Nanobody replacements against a bacterial HEPN domain-containing protein

Target, a bacterial HEPN domain-containing protein: MIPLVELDKIARARLEDAETLFAAGRFDGATYVCGYAVEVALKARICRTLNWPEFPSTGVEFQAYRSFQTHELDVLLRLSGQEPRVKENHFTLWNAVANWKAESRYNVIGTAQPGNSGAMIQATEALLAVL

Starting binder, a 118-residue nanobody: EVQLVESGGGLVQPGGSLRLSCTASGMIRNILYMGWYRQAPGNQRELAATIFSNGSTLYADSVKGRFTISRDKNTVYLQMNSLKPEDTAVYYCHLGLFSRGRPYEEYWGQGTQVTVSS

The two are predicted to dock like this:
Amino acid sequence: MIPLVELDKIARARLEDAETLFAAGRFDGATYVCGYAVEVALKARICRTLNWPEFPSTGVEFQAYRSFQTHELDVLLRLSGQEPRVKENHFTLWNAVANWKAESRYNVIGTAQPGNSGAMIQATEALLAVL
Amino acid sequence: EVQLVESGGGLVQPGGSLRLSCTASGMIRNILYMGWYRQAPGNQRELAATIFSNGSTLYADSVKGRFTISRDKNTVYLQMNSLKPEDTAVYYCHLGLFSRGRPYEEYWGQGTQVTVSS
Repeated sequence: MIPLVELDKIARARLEDAETLFAAGRFDGATYVCGYAVEVALKARICRTLNWPEFPSTGVEFQAYRSFQTHELDVLLRLSGQEPRVKENHFTLWNAVANWKAESRYNVIGTAQPGNSGAMIQATEALLAVL
Repeated sequence: EVQLVESGGGLVQPGGSLRLSCTASGMIRNILYMGWYRQAPGNQRELAATIFSNGSTLYADSVKGRFTISRDKNTVYLQMNSLKPEDTAVYYCHLGLFSRGRPYEEYWGQGTQVTVSS
């Protein structure tokens, strides 16, 4: 189980990691890690919505919460209770991150474009404040 | 009280070019992005192009290579080249304001008509 306050710290740390990689021209890694910043921020929002002090982190802990064991950002957004608000009021931000998938760890090197990577990072900064 | 004033729309033949501009005025702080959405009759509003404060850009796949977005302070430009009839739409300027510790805010322009027709 991961405490809510630690989820907030982890989300910020992954965003800062992505910013560092981006500044070094490492756009594939920047995009990959940035998606986890969004994922962890959504998990923190799920905890807030459900009044959970902590989120499952192991296979055993997820057994009662199978729907929550996912990297799919759309699923996590729906479970967070924030999907209508984010898609209506923050669509530009969401559009910049929505296509991220954990499978991007297997992408051919050079797949991430600098423009898309940079837009995703800036959108994630704002998303962490509104989720 | 933020206002967005768009200009540069109009009628153009297929293959032609237009340059849209949008100026934000009022209490403008911490621009996160400026950009353009478009809406054709009977369709949902869709992204055309966005430029973020760090210079990063997003384009719809349908306009990549033909449209170029740029920004100078509070003014955003959309250079539209090789225009096609399917680019016919009302183009809306869009502004996002954000900094840490301040509310995220979005503003929309009134829209400018672009018509691509022979």

The site is a helical surface built mainly from two stretches of the target, around Thr92 and Gln122. On the first, binder Tyr33, Tyr37 and Thr50 gather around target Thr92. On the second, binder Leu32 and Ser53 meet target Gln122, binder Phe52 meets target Ala119, and binder Phe98 meets target Glu125 and Ala126. Binder Tyr104 reaches both stretches.

Numbering runs sequentially along each chain and follows no antibody scheme. All structures and binding outcomes here are computed, and none is measured. Each mutant is made from and compared with the incumbent, the best design so far, which is initially the starting binder.

1. F98G. Predicted affinity falls. In CDR3, binder Phe98 lies against target Glu125 and Ala126, whereas glycine makes no lasting contact. Losing the ring's cover over this helix is the likely cost. The starting design remains the incumbent.

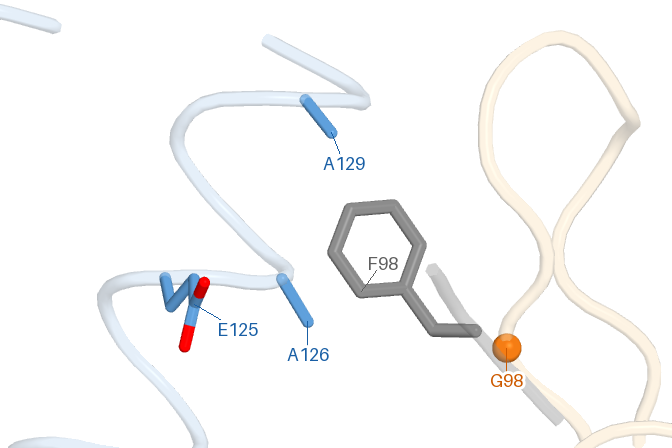
F98G beside target Glu125, Ala126 and Ala129, with the old side chain in gray, the new residue in orange and the target residues in blue. Here and below, any dashes link polar atoms that lie close in one sampled model; the discussion ignores those that don't recur across predictions.

2. S56N. The mutant comes out behind in the prediction and is dropped. Binder Ser56, in CDR2, only grazes target Gly115 and Ala119. Asparagine sits more closely against both and hydrogen-bonds to target Asn116, so the contacts do not explain the decline.

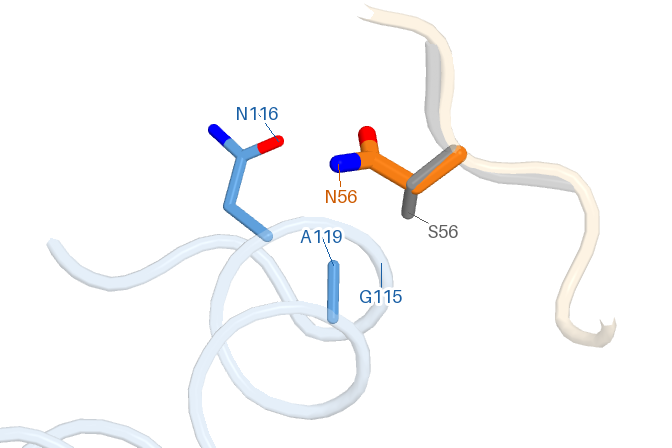
S56N with target Gly115, Asn116 and Ala119, the old binder overlaid on the new pose.

3. R100S/Y104T. Predicted affinity falls, and neither CDR3 replacement is kept. Binder Ser100 removes a positive charge close to target Arg12 but finds no stable partner. Binder Tyr104 rests against target His90, Leu93 and Val130, while the shorter threonine merely brushes His90, Leu93 and Ala126. Lost aromatic packing may outweigh any relief from repulsion, though the two effects are not separated.

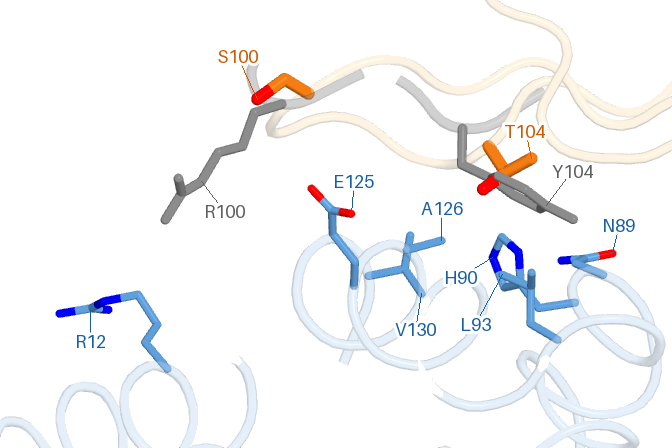
R100S/Y104T with target residues including Arg12, His90, Leu93, Ala126 and Val130.

4. Y33G. This mutant comes out behind the incumbent in the prediction. Removing the CDR1 ring ends its contact with target Thr92. Binder Tyr37 gains packing against that threonine, and binder Leu47 against target Asn95, but these apparently do not compensate. Tyr33 stays.

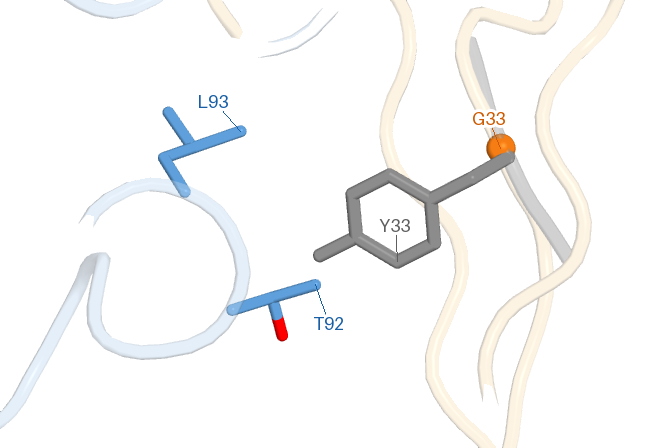
Y33G beside target Thr92 and Leu93.

5. S56Q. Predicted affinity falls, leaving the incumbent unchanged. The binder trades serine's faint contacts with target Gly115 and Ala119 for a faint one with Asn116. The longer polar side chain seems to find no snug place here.

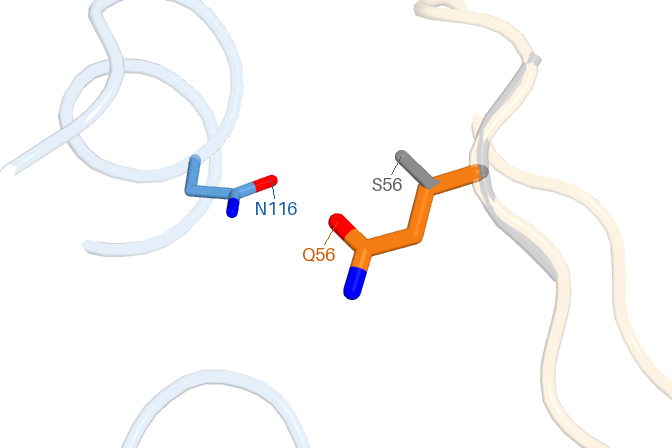
S56Q near target Asn116, the old binder overlaid on the new pose.

6. F52E. The mutant comes out far behind in the prediction and is discarded. Binder Phe52, in CDR2, covers target Ala119. With glutamate the complex cannot be modelled reliably, so the new contacts are unknown. A carboxylate is costly to strip of water and plausibly suits this nonpolar patch poorly.

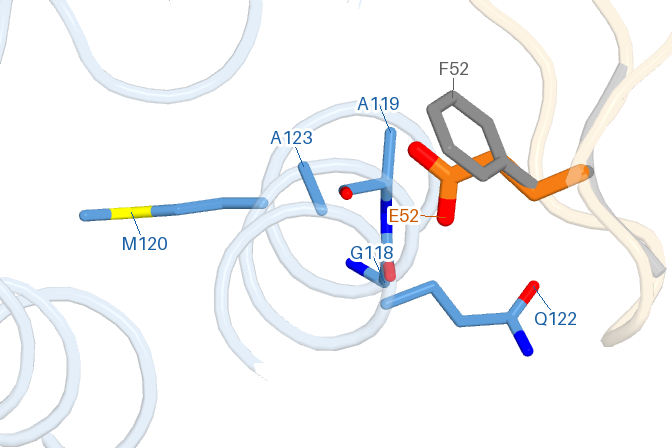
F52E overlaid on the earlier design's pose, with target Gly118, Ala119, Met120, Gln122 and Ala123.

7. R100W. Predicted affinity falls sharply. The replacement removes the like-charge pairing of binder Arg100 and target Arg12, yet no dependable bound arrangement emerges. The bulky indole may disturb CDR3, but there are no contacts to confirm this. The incumbent stands.

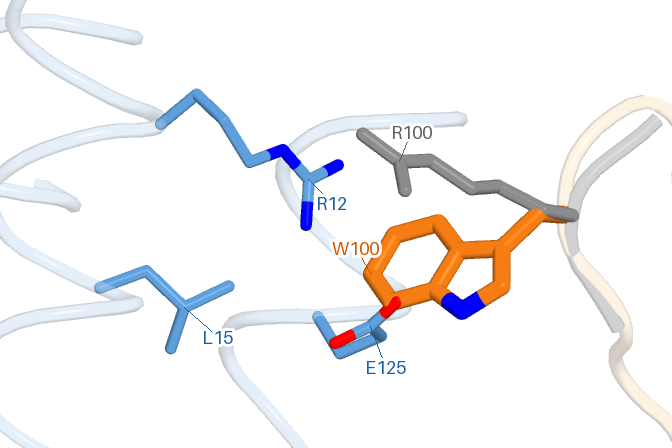
R100W overlaid on the earlier design's pose, with target Arg12, Leu15 and Glu125.

8. S56Y/R100N. Predicted affinity rises, and this mutant becomes the incumbent. Binder Tyr56 lies across target Gly115, Asn116 and Ala119, a surface that serine hardly reaches. Binder Asn100 has no persistent target contact but takes away the positive charge near target Arg12. Added packing, reduced repulsion or both could account for the gain.

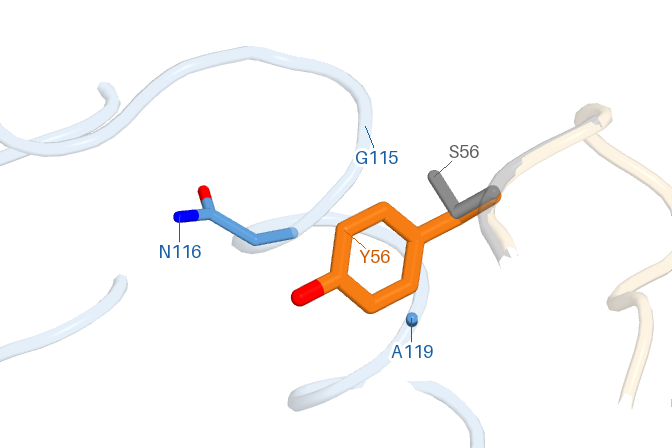
S56Y with target Gly115, Asn116 and Ala119, the old binder overlaid on the new pose.

9. Y33M. In the prediction, the mutant comes out far behind. Binder Tyr33 contacts target Thr92 and Leu93 in the current incumbent, and methionine reaches both too, but binder Phe98 loses target Ala126. The rigid ring may support the surrounding interface better than a flexible chain, although the contacts hardly explain so large a drop. Tyr33 is retained.

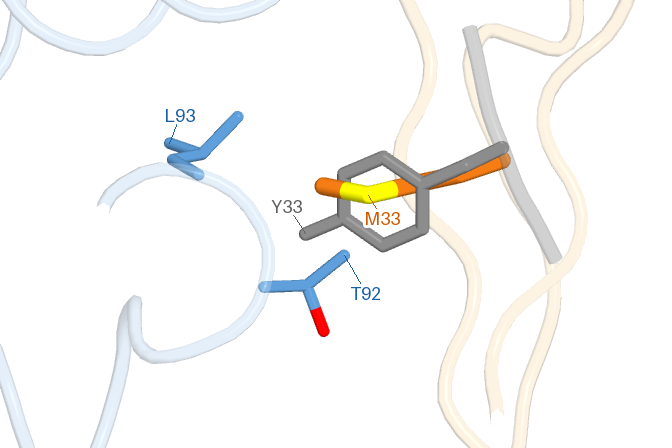
Y33M beside target Thr92 and Leu93.

10. F52W. The mutant comes out ahead in the prediction and is the new incumbent. Binder Phe52 touches target Thr92 and Ala119, and tryptophan keeps both while adding Ala96, Gln122 and Ala123. Small alanine side chains probably leave room for the indole to bridge the two helical stretches. Elsewhere, binder Leu47 takes over from Leu58 against target Asn95, while binder Tyr37 and Glu106 lose their packing with target Phe91 and His90, respectively.

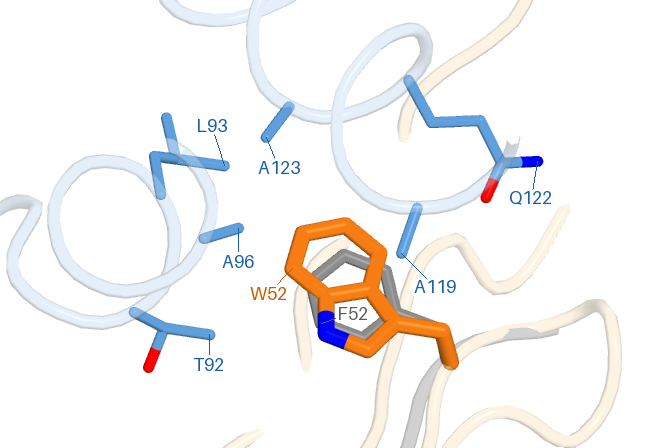
F52W among target Thr92, Leu93, Ala96, Ala119, Gln122 and Ala123.

11. H94F/Y104W. Predicted affinity falls steeply, so both replacements are dropped. Binder Phe94 presses against target Thr92, which histidine only skims, and binder Trp104 keeps tyrosine's contacts with target His90, Leu93, Ala126 and Val130. Binder Arg45 gains a hydrogen bond to the backbone of target Glu88, while binder Glu106 loses one to target His90. Extra bulk or lost polarity may be responsible, but neither replacement can be singled out.

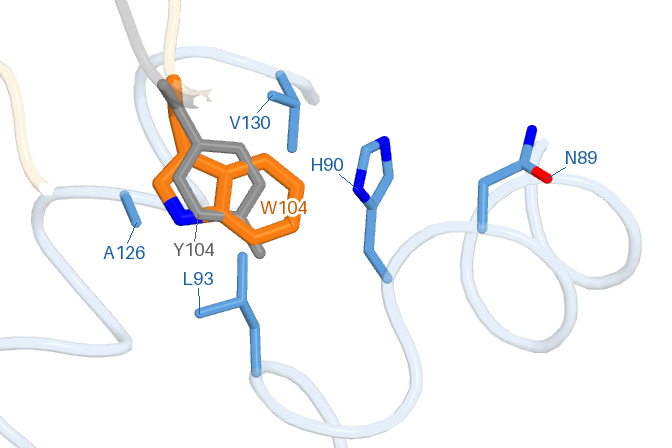
Y104W with target Asn89, His90, Leu93, Ala126 and Val130.

12. T57L. The mutant comes out behind in the prediction and is not kept. Neither residue at this CDR2 position holds a contact with the target. However, binder Leu47 loses target Asn95 and binder Trp52 loses target Gln122, which suggests an indirect effect on how the binder sits.

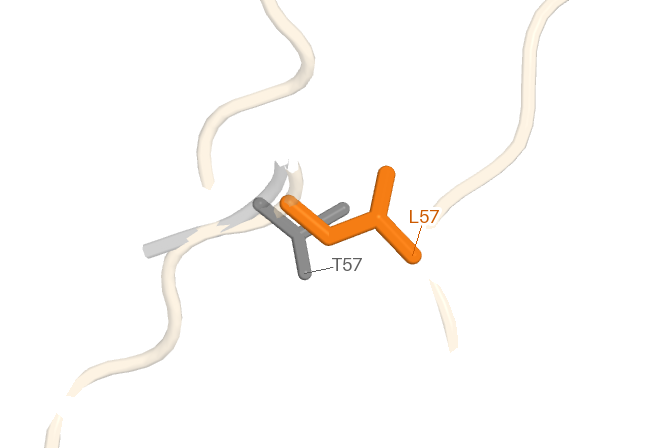
T57L, with no target residue near enough to be drawn.

13. L32S/Y104G. Predicted affinity falls a long way, and the incumbent is unchanged. In CDR1, binder Ser32 exchanges leucine's packing against target Gln122 for a hydrogen bond. Binder Gly104 gives up target His90, Leu93, Ala126 and Val130, and binder Phe98 loses target Glu125. Uncovering that largely nonpolar patch is a plausible cause, though L32S may contribute.

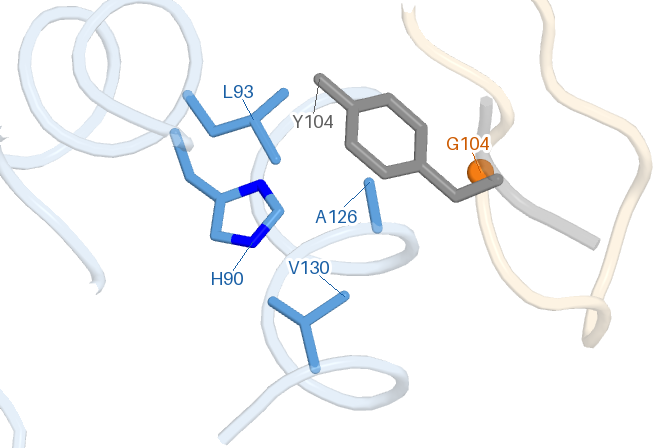
Y104G with target His90, Leu93, Ala126 and Val130.

14. Y56G. Predicted affinity rises, making this mutant the incumbent. Binder Tyr56 covers target Gly115, Asn116 and Ala119, whereas glycine only brushes Gly115, Gly118 and Ala119. Binder Tyr37 regains target Phe91, binder Trp52 reaches target Leu93, and the backbone of binder Ser53 hydrogen-bonds to target Gln122. Hydrogen bonds from binder Asn54 to the target Gly115 backbone and from binder Glu106 to target His90 are lost. With Trp52 present, glycine's small size and backbone freedom may let CDR2 settle better.

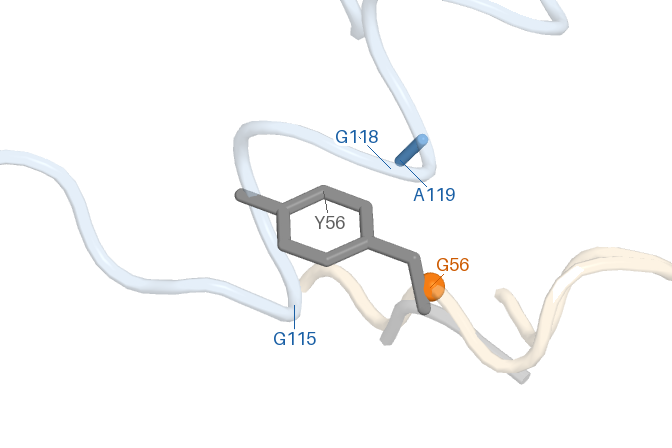
Y56G with target Gly115, Gly118 and Ala119, the old binder overlaid on the new pose.

15. F98I. This mutant comes out far behind in the prediction and is discarded. Binder Phe98 spans target Glu125, Ala126 and Ala129, while isoleucine meets Gln122 and Glu125, and the binder shifts. Binder Tyr37 loses its packing with target Phe91 and its hydrogen bond to Thr92, instead touching target Asn89 and bonding to the Phe91 backbone. Binder Tyr33 gains target Leu93, and binder Leu47 loses target Asn95. A flat ring over the alanines seems to hold the binder in place better than a branched chain.

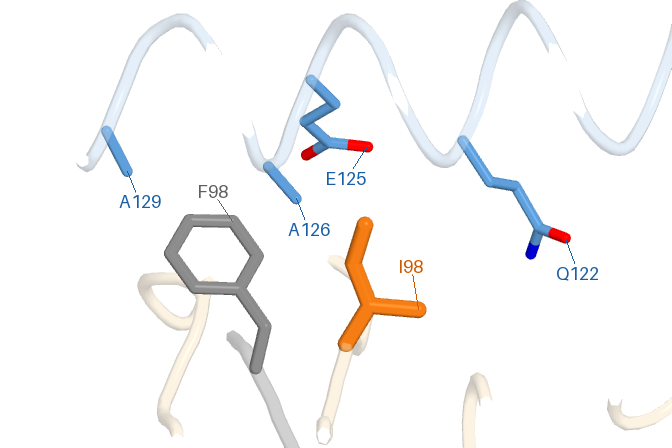
F98I with target Gln122, Glu125, Ala126 and Ala129.

The best design overall is mutant 14, which carries F52W/S56G/R100N relative to the start and comes out far ahead of it in the prediction, with a confidently modelled interface.

Final binder: EVQLVESGGGLVQPGGSLRLSCTASGMIRNILYMGWYRQAPGNQRELAATIWSNGGTLYADSVKGRFTISRDKNTVYLQMNSLKPEDTAVYYCHLGLFSNGRPYEEYWGQGTQVTVSS

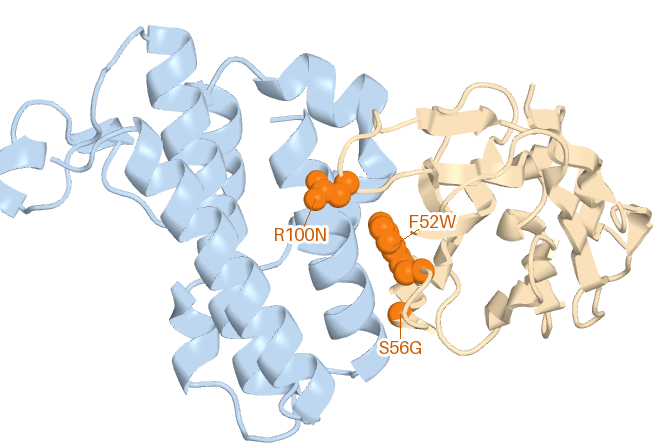
The whole final complex, with the target in pale blue, the binder in pale orange and the side chains that differ from the start as orange spheres.

The predictions favor a binder that lays aromatic rings over this target's helices. Binder Trp52 bridges target Thr92, Leu93 and Ala96 on one side and Ala119, Gln122 and Ala123 on the other. Binder Phe98 suits the surface around target Ala126, and binder Tyr33 suits target Thr92. Binder Tyr104 appears worth keeping against target His90, Leu93 and Val130, though it is only ever replaced alongside another residue. Around these rings, the final model has hydrogen bonds from binder Tyr37 and His94 to target Thr92, and from binder Ser53 and Asn54 to target Gln122.

At binder position 56, the predictions favor glycine, at least alongside Trp52. At position 100, neutral asparagine avoids a like charge near target Arg12, although its own contribution is not isolated. The predictions disfavor glutamate at 52, tryptophan at 100, asparagine or glutamine at 56, leucine at 57, joint enlargement of 94 and 104, and loss of the rings at 33 and 98.